# Substitutions in an antibody Fv modelled against a Tranquillimonas alkanivorans DUF6455 domain-containing protein

Target sequence: MLGMSRYDRHAMLVNRMADTAGVDLGEALQRGRITPDDLSDLVFSCVACRDADACPKWLDDHAGRTVPAPGFCRNKPWFEARRAEVVADAPRDHGEER

Starting Fv sequence: VH: QVQLQESGPGLVAPSQSLSITCTVSGFSLTSKAINWVRQPPGKGLEWLGMIYENGSAYYNSALKSRLSISKDNSKSQVFLKMNSLHTDDTARYYCAREKKASLDYWGQGTTVTVSS VL: DIVLTQSPASLSASVGETVTITCRASGNIDEVLAWYQQKQGKSPQLLVYYADLLADGVPSRFSGSGSGTQYSLKINSLQPDDFGSYYCQHTEGNVWTFGGGTKLEIK

Here is the predicted structure of the unmutated complex.
């Protein structure tokens, strides 16, 4: 059985990986682009990652940066599809600081 | 309601190519990955390959040289192509949706017979 | 790649009995295992994901268990509608694998 602490650990990894990949999961949820069930799906997909030991180290090495999710991440294709979706919907002349 | 439906040629000659279309509804192909699975008559399930939300595809290593999976998100269609057919490629071909590291919805499948 | 070995290959049981089908992985799969039921002439249907979580609409008489390399599907109070084939499945590293199947026949 997937225990509460294992689920919570992978939920944390998903949130960290989304941030690093430039996908704001909170905003996506607020705008209705994803559902709470979609977030749960990401967590279960993350539990299926064969490189669970490598993931925290990679995240630590890339903390504070925005870079594509690594090749071992089972959620990488999903994050990339969301980034393409966000870019397509983004207002012009956003004015964000680099 | 989530649905998947396969459409294929039925009968194909050896050495020719197979093309099957999976049409989906009730979800977006940018939200869920799709897998292809086949089942020869009286035998078990064999994974063929998959296509992710971003369009990247991966294949069963034993079949990789003959397989191509692609999709058209705007048409809600996923395509399976297999080249250089043999009679042992005779099977029922399924597409199925990935959710939570499992296949939660399957099409009804389409039977392909490879025969001279 | 992970290989899944199901046992038994077939079994017969009577309505009302409890049966257990097993799936052994060639290496640790960390409970990333699903079970499917396939009735004759039909598509597979998901029963269990993540070793022990029931899919929507699946009766509670089905249950999954296991850890590491050994997993089981248990069917309590077998019904006539339960006969068919059962498959386990694992995925990791962009690869999907099915067990060879177990055929359940009702006496």
């Amino acid at each position: 059985m997937l225990g509460m602490s294992r689920y919570d650990r992978h939920a944390m990894l998903v949130n960290r990986m989304a941030d690093t990949a430039g996908v704001d999961l909170g905003e996506a949820l607020q705008r209705g682009r994803i559902t709470p069930d979609d977030l749960s799906d990401l967590v279960f997909s993350c539990v299926a990652c064969r490189d669970a030991d490598a993931c925290p180290k990679w995240l630590d090495d890339h903390a504070g940066r925005t870079v594509p999710a690594p090749g071992f991440c089972r959620n990488k294709p999903w994050f990339e599809a969301r980034r393409a979706e966000v870019v397509a919907d983004a207002p012009r002349d956003h004015g964000e600081e680099r | 309601q989530v649905q998947l439906q396969e459409s294929g040629p039925g009968l194909v000659a050896p050495s020719q190519s197979l093309s099957i279309t999976c049409t989906v509804s009730g979800f977006s192909l940018t939200s869920k990955a799709i897998n292809w699975v086949r089942q020869p008559p009286g035998k078990g399930l064999e994974w063929l390959g998959m296509i992710y939300e971003n369009g990247s595809a991966y294949y069963n290593s034993a079949l990789k040289s003959r397989l191509s999976i692609s999709k058209d998100n705007s048409k809600s269609q996923v395509f399976l192509k297999m080249n250089s057919l043999h009679t042992d490629d005779t099977a029922r071909y399924y597409c199925a949706r990935e959710k939570k590291a499992s296949l939660d919805y399957w099409g009804q499948g389409t039977t392909v017979t490879v025969s001279s | 790649d992970i290989v899944l070995t199901q046992s038994p290959a077939s079994l017969s049981a009577s309505v009302g009995e409890t049966v257990t089908i097993t799936c052994r992985a060639s290496g640790n799969i960390d409970e990333v295992l699903a079970w499917y039921q396939q009735k004759q002439g039909k598509s597979p249907q998901l029963l269990v994901y993540y070793a022990d979580l029931l899919a929507d609409g699946v009766p509670s008489r089905f249950s999954g268990s296991g850890s590491g390399t050994q997993y089981s599907l248990k069917i309590n109070s077998l019904q006539p509608d339960d006969f068919g084939s059962y498959y386990c499945q694992h995925t990791e590293g962009n690869v999907w694998t099915f067990g060879g199947g177990t055929k359940l026949e009702i006496k």

The largely helical site includes an acidic patch (Asp37, Asp38, Asp41), nonpolar surfaces (Phe44, Val47, Ala48; Pro77, Trp78) and several arginines. Binder residues are marked HC (heavy chain) or LC (light chain) and numbered sequentially along each chain; unmarked residues belong to the target. All structures and outcomes come from prediction, with nothing measured by assay. Each variant is built on, and compared with, the running best, initially the starting Fv.

## HC p.Lys32His

HC Lys32, in CDR-H1, forms salt bridges with Asp38 and Asp41. With histidine, predicted binding is essentially unchanged, and the starting Fv stays. Histidine makes no stable contact, the pose shifts, and HC Lys99 loses its salt bridge to Asp37. These peripheral-looking ion pairs may contribute little overall.

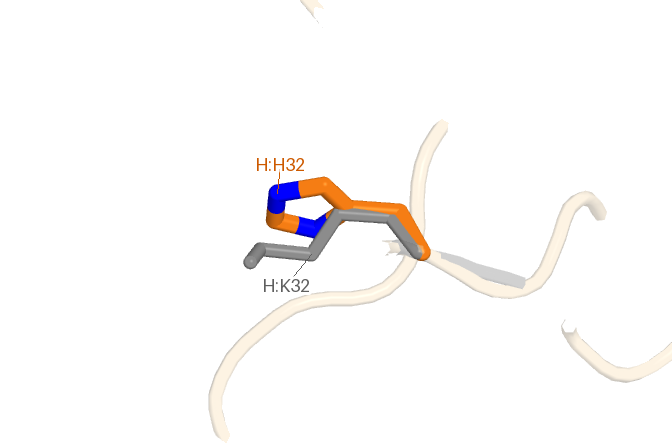
HC p.Lys32His, with the old side chain gray and the new orange; target residues, blue in these close-ups, are too distant to appear here. These views use one predicted model apiece and draw its polar contacts as dashes; only those that persist from model to model count as bonds in the text.

## LC p.Glu92Asp

LC Glu92, in CDR-L3, lies against Arg50. Shortening it is predicted to be tolerated, without displacing the running best. In a shifted pose, the aspartate's backbone hydrogen-bonds to Arg6, which LC Val32 now also touches. These contacts may offset the one lost at Arg50.

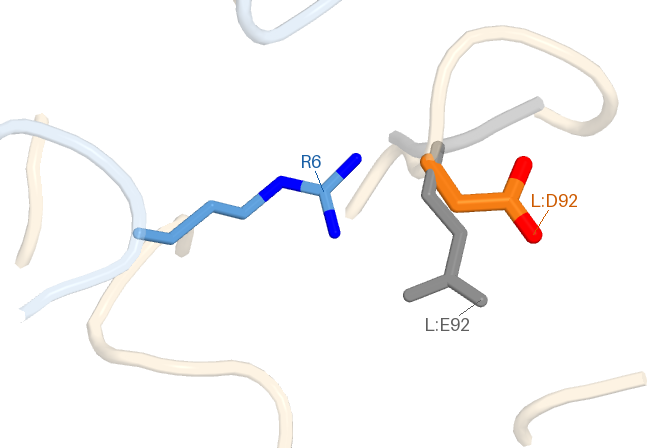
LC p.Glu92Asp beside Arg6.

## HC p.Glu53Asp / LC p.Tyr50Ser

HC Glu53, in CDR-H2, rests on Trp78. LC Tyr50, in CDR-L2, covers Phe44 and Val47 and hydrogen-bonds to the backbone of Phe44 and Ala48. Predicted affinity decreases sharply, and no reliable binding mode emerges. Both replacements are smaller and could forfeit packing, but this variant cannot separate their effects.

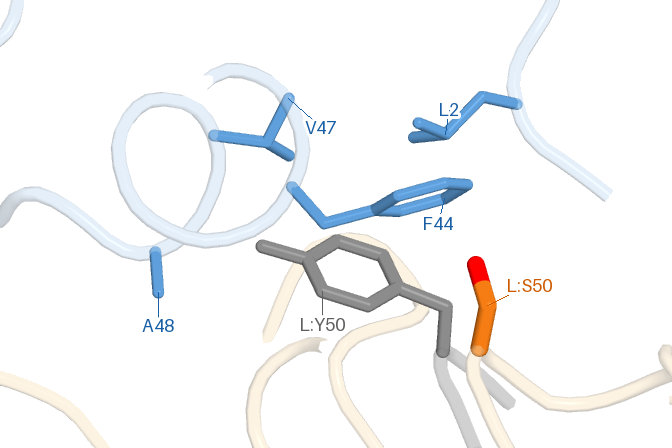
LC p.Tyr50Ser with Phe44, Val47 and Ala48.

## HC p.Asn54Val

HC Asn54, in CDR-H2, touches Pro77 and hydrogen-bonds to Glu80. Valine is predicted to destabilize the complex and leaves the pose uncertain. Its side chain cannot hydrogen-bond to Glu80, and its branching may also strain the loop.

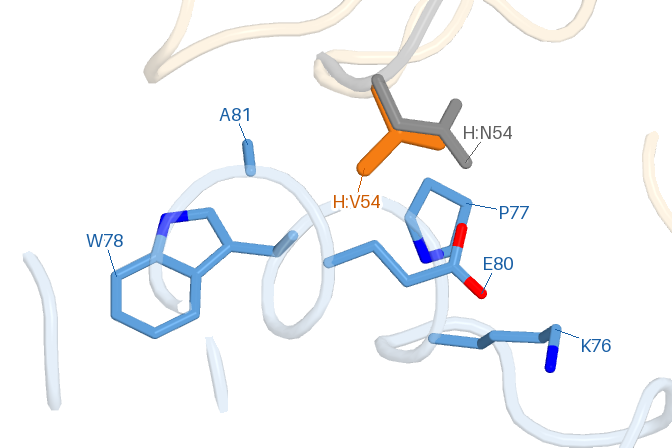
HC p.Asn54Val near Pro77 and Glu80.

## LC p.Glu31Met / LC p.Asp52Trp

LC Glu31, in CDR-L1, forms a salt bridge with Arg6, while LC Asp52, in CDR-L2, contacts Met1 and hydrogen-bonds to its backbone. The variant ranks lower. Neither new residue keeps a lasting contact, although HC Lys100 gains a hydrogen bond to the Asp37 backbone as the pose moves. Losing polar contacts near the target's N-terminus plausibly explains the decline, but neither substitution is isolated.

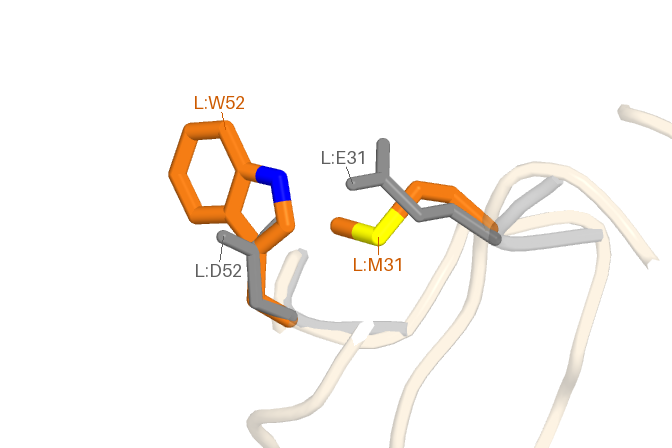
LC p.Glu31Met / LC p.Asp52Trp, with no target residue near enough to draw.

## HC p.Glu53Asp

Here the substitution of HC Glu53, the Trp78 contact, is made alone. It is predicted to be severely damaging, and the Fv cannot be placed with confidence. Since charge is conserved, the missing methylene probably matters, perhaps for reaching the indole. This substitution suffices to explain the earlier double variant, leaving the effect of LC p.Tyr50Ser unknown.

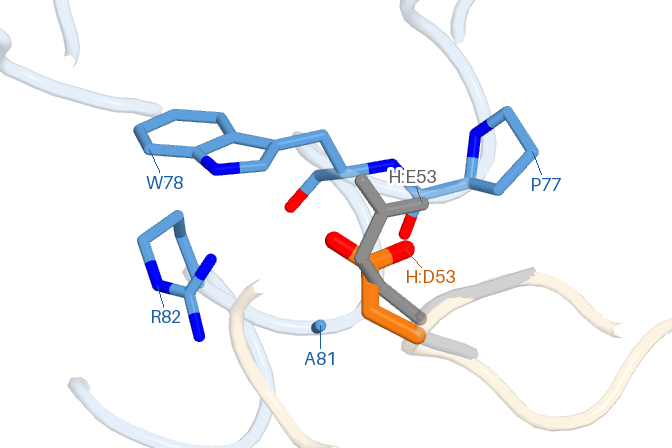
HC p.Glu53Asp among Pro77, Trp78, Ala81 and Arg82.

## LC p.Thr91Glu

LC Thr91, in CDR-L3, only grazes Ala48 and Arg74. Predicted binding is greatly reduced with glutamate, and the pose is unresolved. Although an acid near arginine looks complementary, Arg74 already pairs with HC Glu98, so a second carboxylate might be buried without a good partner.

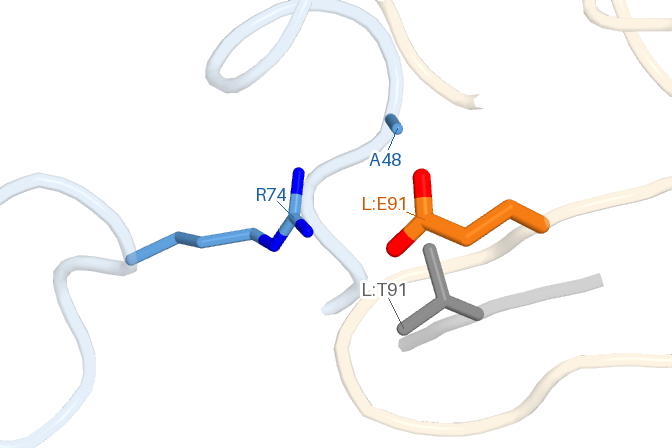
LC p.Thr91Glu with Ala48 and Arg74.

## HC p.Lys100Glu / HC p.Ala101Phe

In CDR-H3, HC Lys100 forms a salt bridge with Asp37, packs against Ser40, Asp41 and Phe44, and hydrogen-bonds through its backbone to Asp41. HC Ala101 just brushes Ala48. The pair ranks far lower and yields no dependable pose. Glutamate would be repelled by the acidic patch and phenylalanine may crowd the interface; either could be responsible.

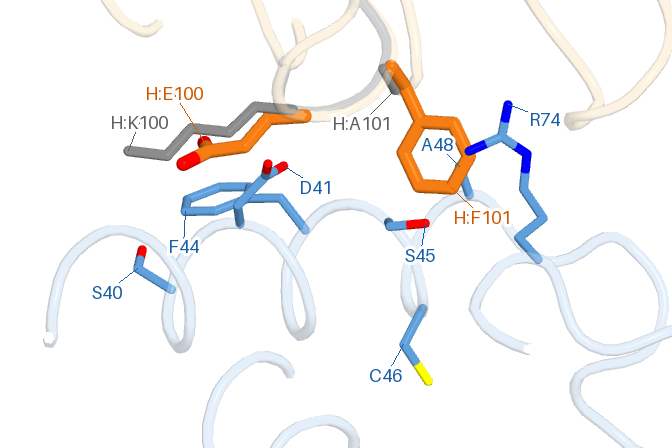
HC p.Lys100Glu / HC p.Ala101Phe facing Ser40, Asp41, Phe44 and Ala48.

## LC p.Tyr49Leu

LC Tyr49 is a framework residue lying against Phe44. Predicted affinity increases with leucine, and this variant becomes the running best. Leucine has no persistent target contact, so the contacts do not explain the gain; a smaller side chain might let neighbouring residues settle around Phe44.

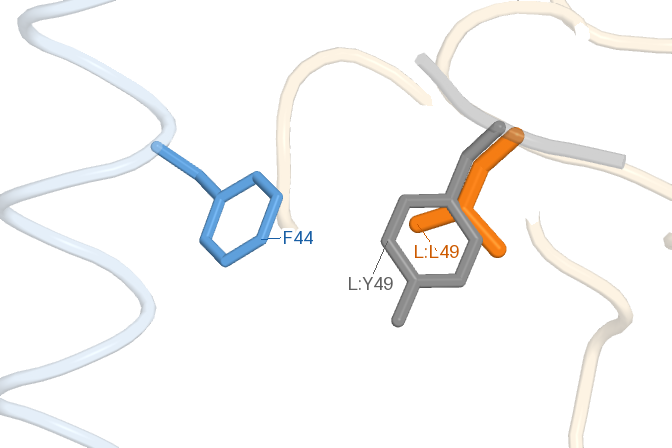
LC p.Tyr49Leu beside Phe44.

## LC p.Thr91Leu

In the running best, LC Thr91 makes only glancing contact with Arg74. Leucine is predicted to stabilize the complex and is carried forward. It packs against Arg74, presumably exploiting the arginine's hydrocarbon stem. Together with the glutamate result, this suggests room for a larger side chain, with nonpolar preferred to acidic.

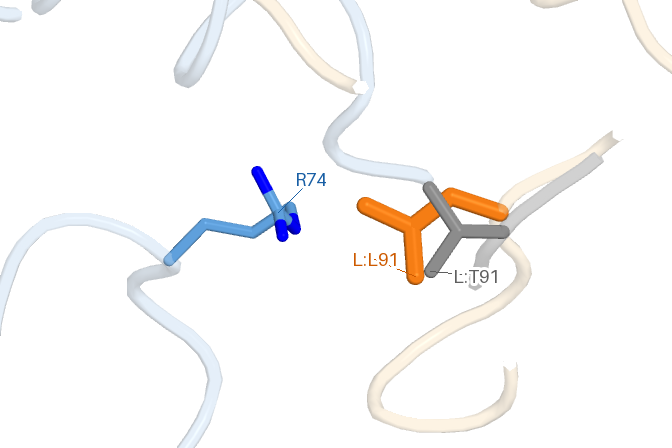
LC p.Thr91Leu beside Arg74.

## HC p.Tyr52Val

HC Tyr52, in CDR-H2, sits against Pro77. Predicted binding is reduced by valine, and the tyrosine stays. Valine still touches Pro77, as HC Glu53 now does too, but a flat aromatic ring probably covers the proline more effectively.

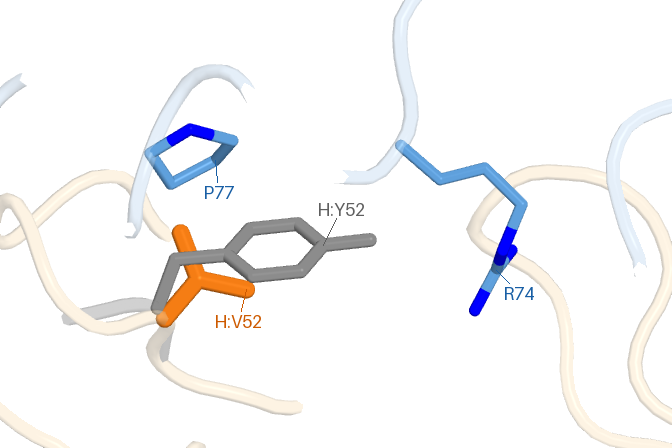
HC p.Tyr52Val with Arg74 and Pro77.

## LC p.Ile29Met / LC p.Tyr50Leu

LC Ile29, in CDR-L1, scarcely reaches Arg50. LC Tyr50 contacts Phe44 and Val47 and hydrogen-bonds to the Phe44 backbone. Together the substitutions are predicted to be damaging. Methionine remains marginal, while leucine keeps only the Phe44 packing. Also lost are the hydrogen bond from HC Thr30 to Glu85 and the packing of HC Lys99 on Asp41 and HC Lys100 on Ser40. Removing the tyrosine is the likelier cause, though it is not tested alone.

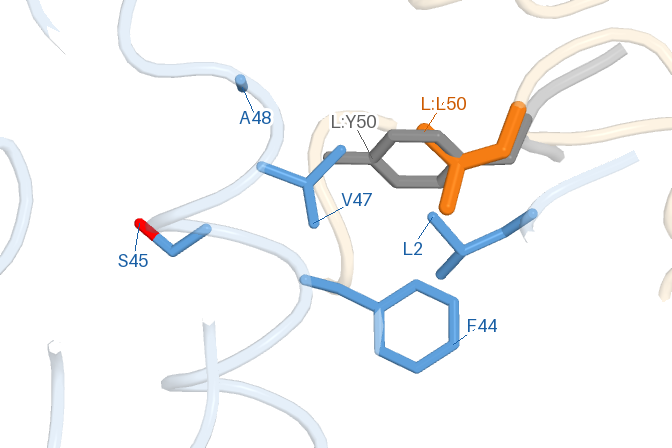
LC p.Tyr50Leu with Phe44, Val47 and Ala48.

## HC p.Ser31Tyr / LC p.Asp30His

HC Ser31, in CDR-H1, lightly touches Trp78, and LC Asp30, in CDR-L1, hydrogen-bonds to Arg6 through its backbone. The combination is predicted to be advantageous and becomes the running best.

Tyrosine packs against Trp78, Arg82 and Arg98 and hydrogen-bonds to Glu85. Histidine keeps the backbone bond and adds packing on Arg6. The pose shifts, bringing LC Leu91 onto Ala48 and LC Gly93 into a backbone-to-backbone hydrogen bond with that residue. HC Thr30 releases Glu85, and LC Glu31 and LC Asp52 leave Met1. Rings lie favorably against arginine and tryptophan, so both substitutions may help, but their shares are unknown.

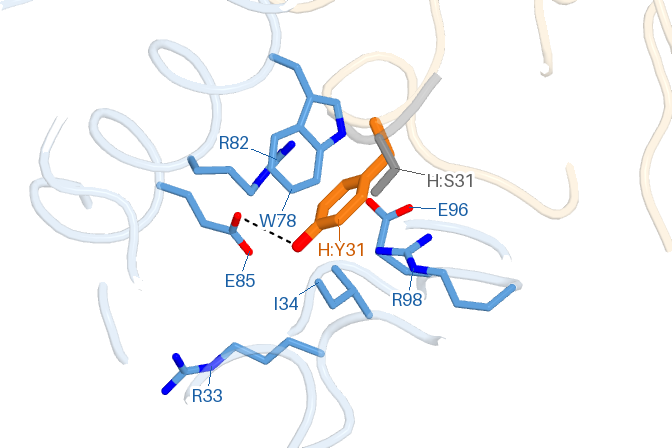
HC p.Ser31Tyr among Trp78, Arg82, Glu85 and Arg98.

## HC p.Lys100Ile / LC p.Glu92Tyr

HC Lys100 still engages Asp37, Ser40, Asp41 and Phe44, while LC Glu92 packs against Arg50 and hydrogen-bonds to it through the backbone. Predicted affinity decreases steeply. Isoleucine retains only packing on Asp41 and Phe44, and tyrosine only packing on Arg50. HC Lys99 gains a salt bridge to Asp41, but LC Leu53 loses Phe44. Both variants lacking HC Lys100 fare much worse, suggesting that its charge matters, although each carries a second substitution.

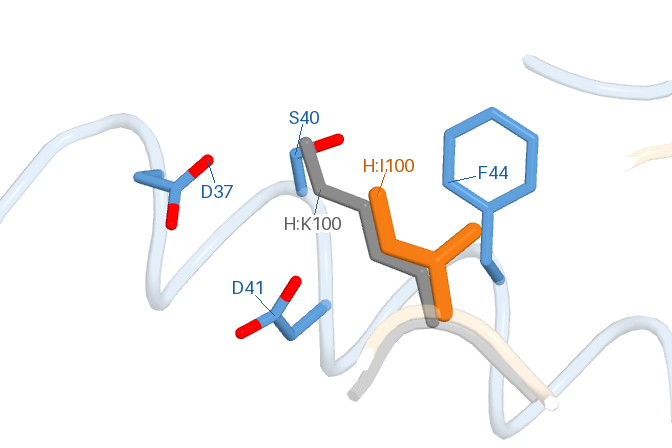
HC p.Lys100Ile with Asp37, Ser40, Asp41 and Phe44.

## LC p.His30Trp

LC His30 rests on Arg6 and bonds to it through the backbone. Predicted binding is about the same with tryptophan, so histidine is kept. Both contacts persist, and the larger ring apparently adds nothing useful.

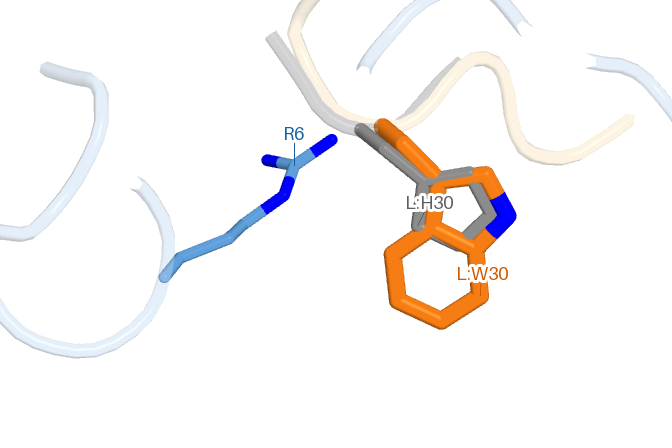
LC p.His30Trp beside Arg6.

## Final design and target preferences

The overall best carries HC p.Ser31Tyr / LC p.Asp30His / LC p.Tyr49Leu / LC p.Thr91Leu. It ranks far higher than the starting Fv, with a confidently modelled interface.

Final Fv sequence: VH: QVQLQESGPGLVAPSQSLSITCTVSGFSLTYKAINWVRQPPGKGLEWLGMIYENGSAYYNSALKSRLSISKDNSKSQVFLKMNSLHTDDTARYYCAREKKASLDYWGQGTTVTVSS VL: DIVLTQSPASLSASVGETVTITCRASGNIHEVLAWYQQKQGKSPQLLVLYADLLADGVPSRFSGSGSGTQYSLKINSLQPDDFGSYYCQHLEGNVWTFGGGTKLEIK

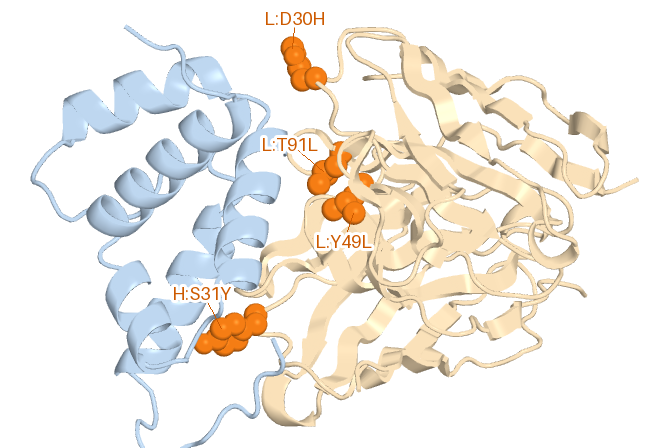
The final complex, with the target pale blue, the binder pale orange and the substituted side chains as orange spheres.

Around Pro77 and Trp78, the predictions favor an aromatic ring at HC 52, the full length of glutamate at HC 53, and asparagine at HC 54 to reach Glu80. Beside Arg74 they favor nonpolar leucine at LC 91, with HC Glu98 supplying the countercharge. In the framework, they prefer leucine to tyrosine at LC 49.

Paired substitutions give less certain support to lysine at HC 100 for the acidic patch, tyrosine at LC 50 over Phe44 and Val47, and tyrosine at HC 31 against Trp78 and Arg82. At LC 30, histidine and tryptophan serve equally against Arg6. Histidine at HC 32 and aspartate at LC 92 are tolerated on the starting Fv.

The predictions argue against shortening HC Glu53, placing valine at HC 52 or HC 54, and introducing an acid at LC 91. More tentatively, they disfavor removing the positive charge at HC 100 or exchanging the acids at LC 31 and LC 52 together for hydrophobic side chains.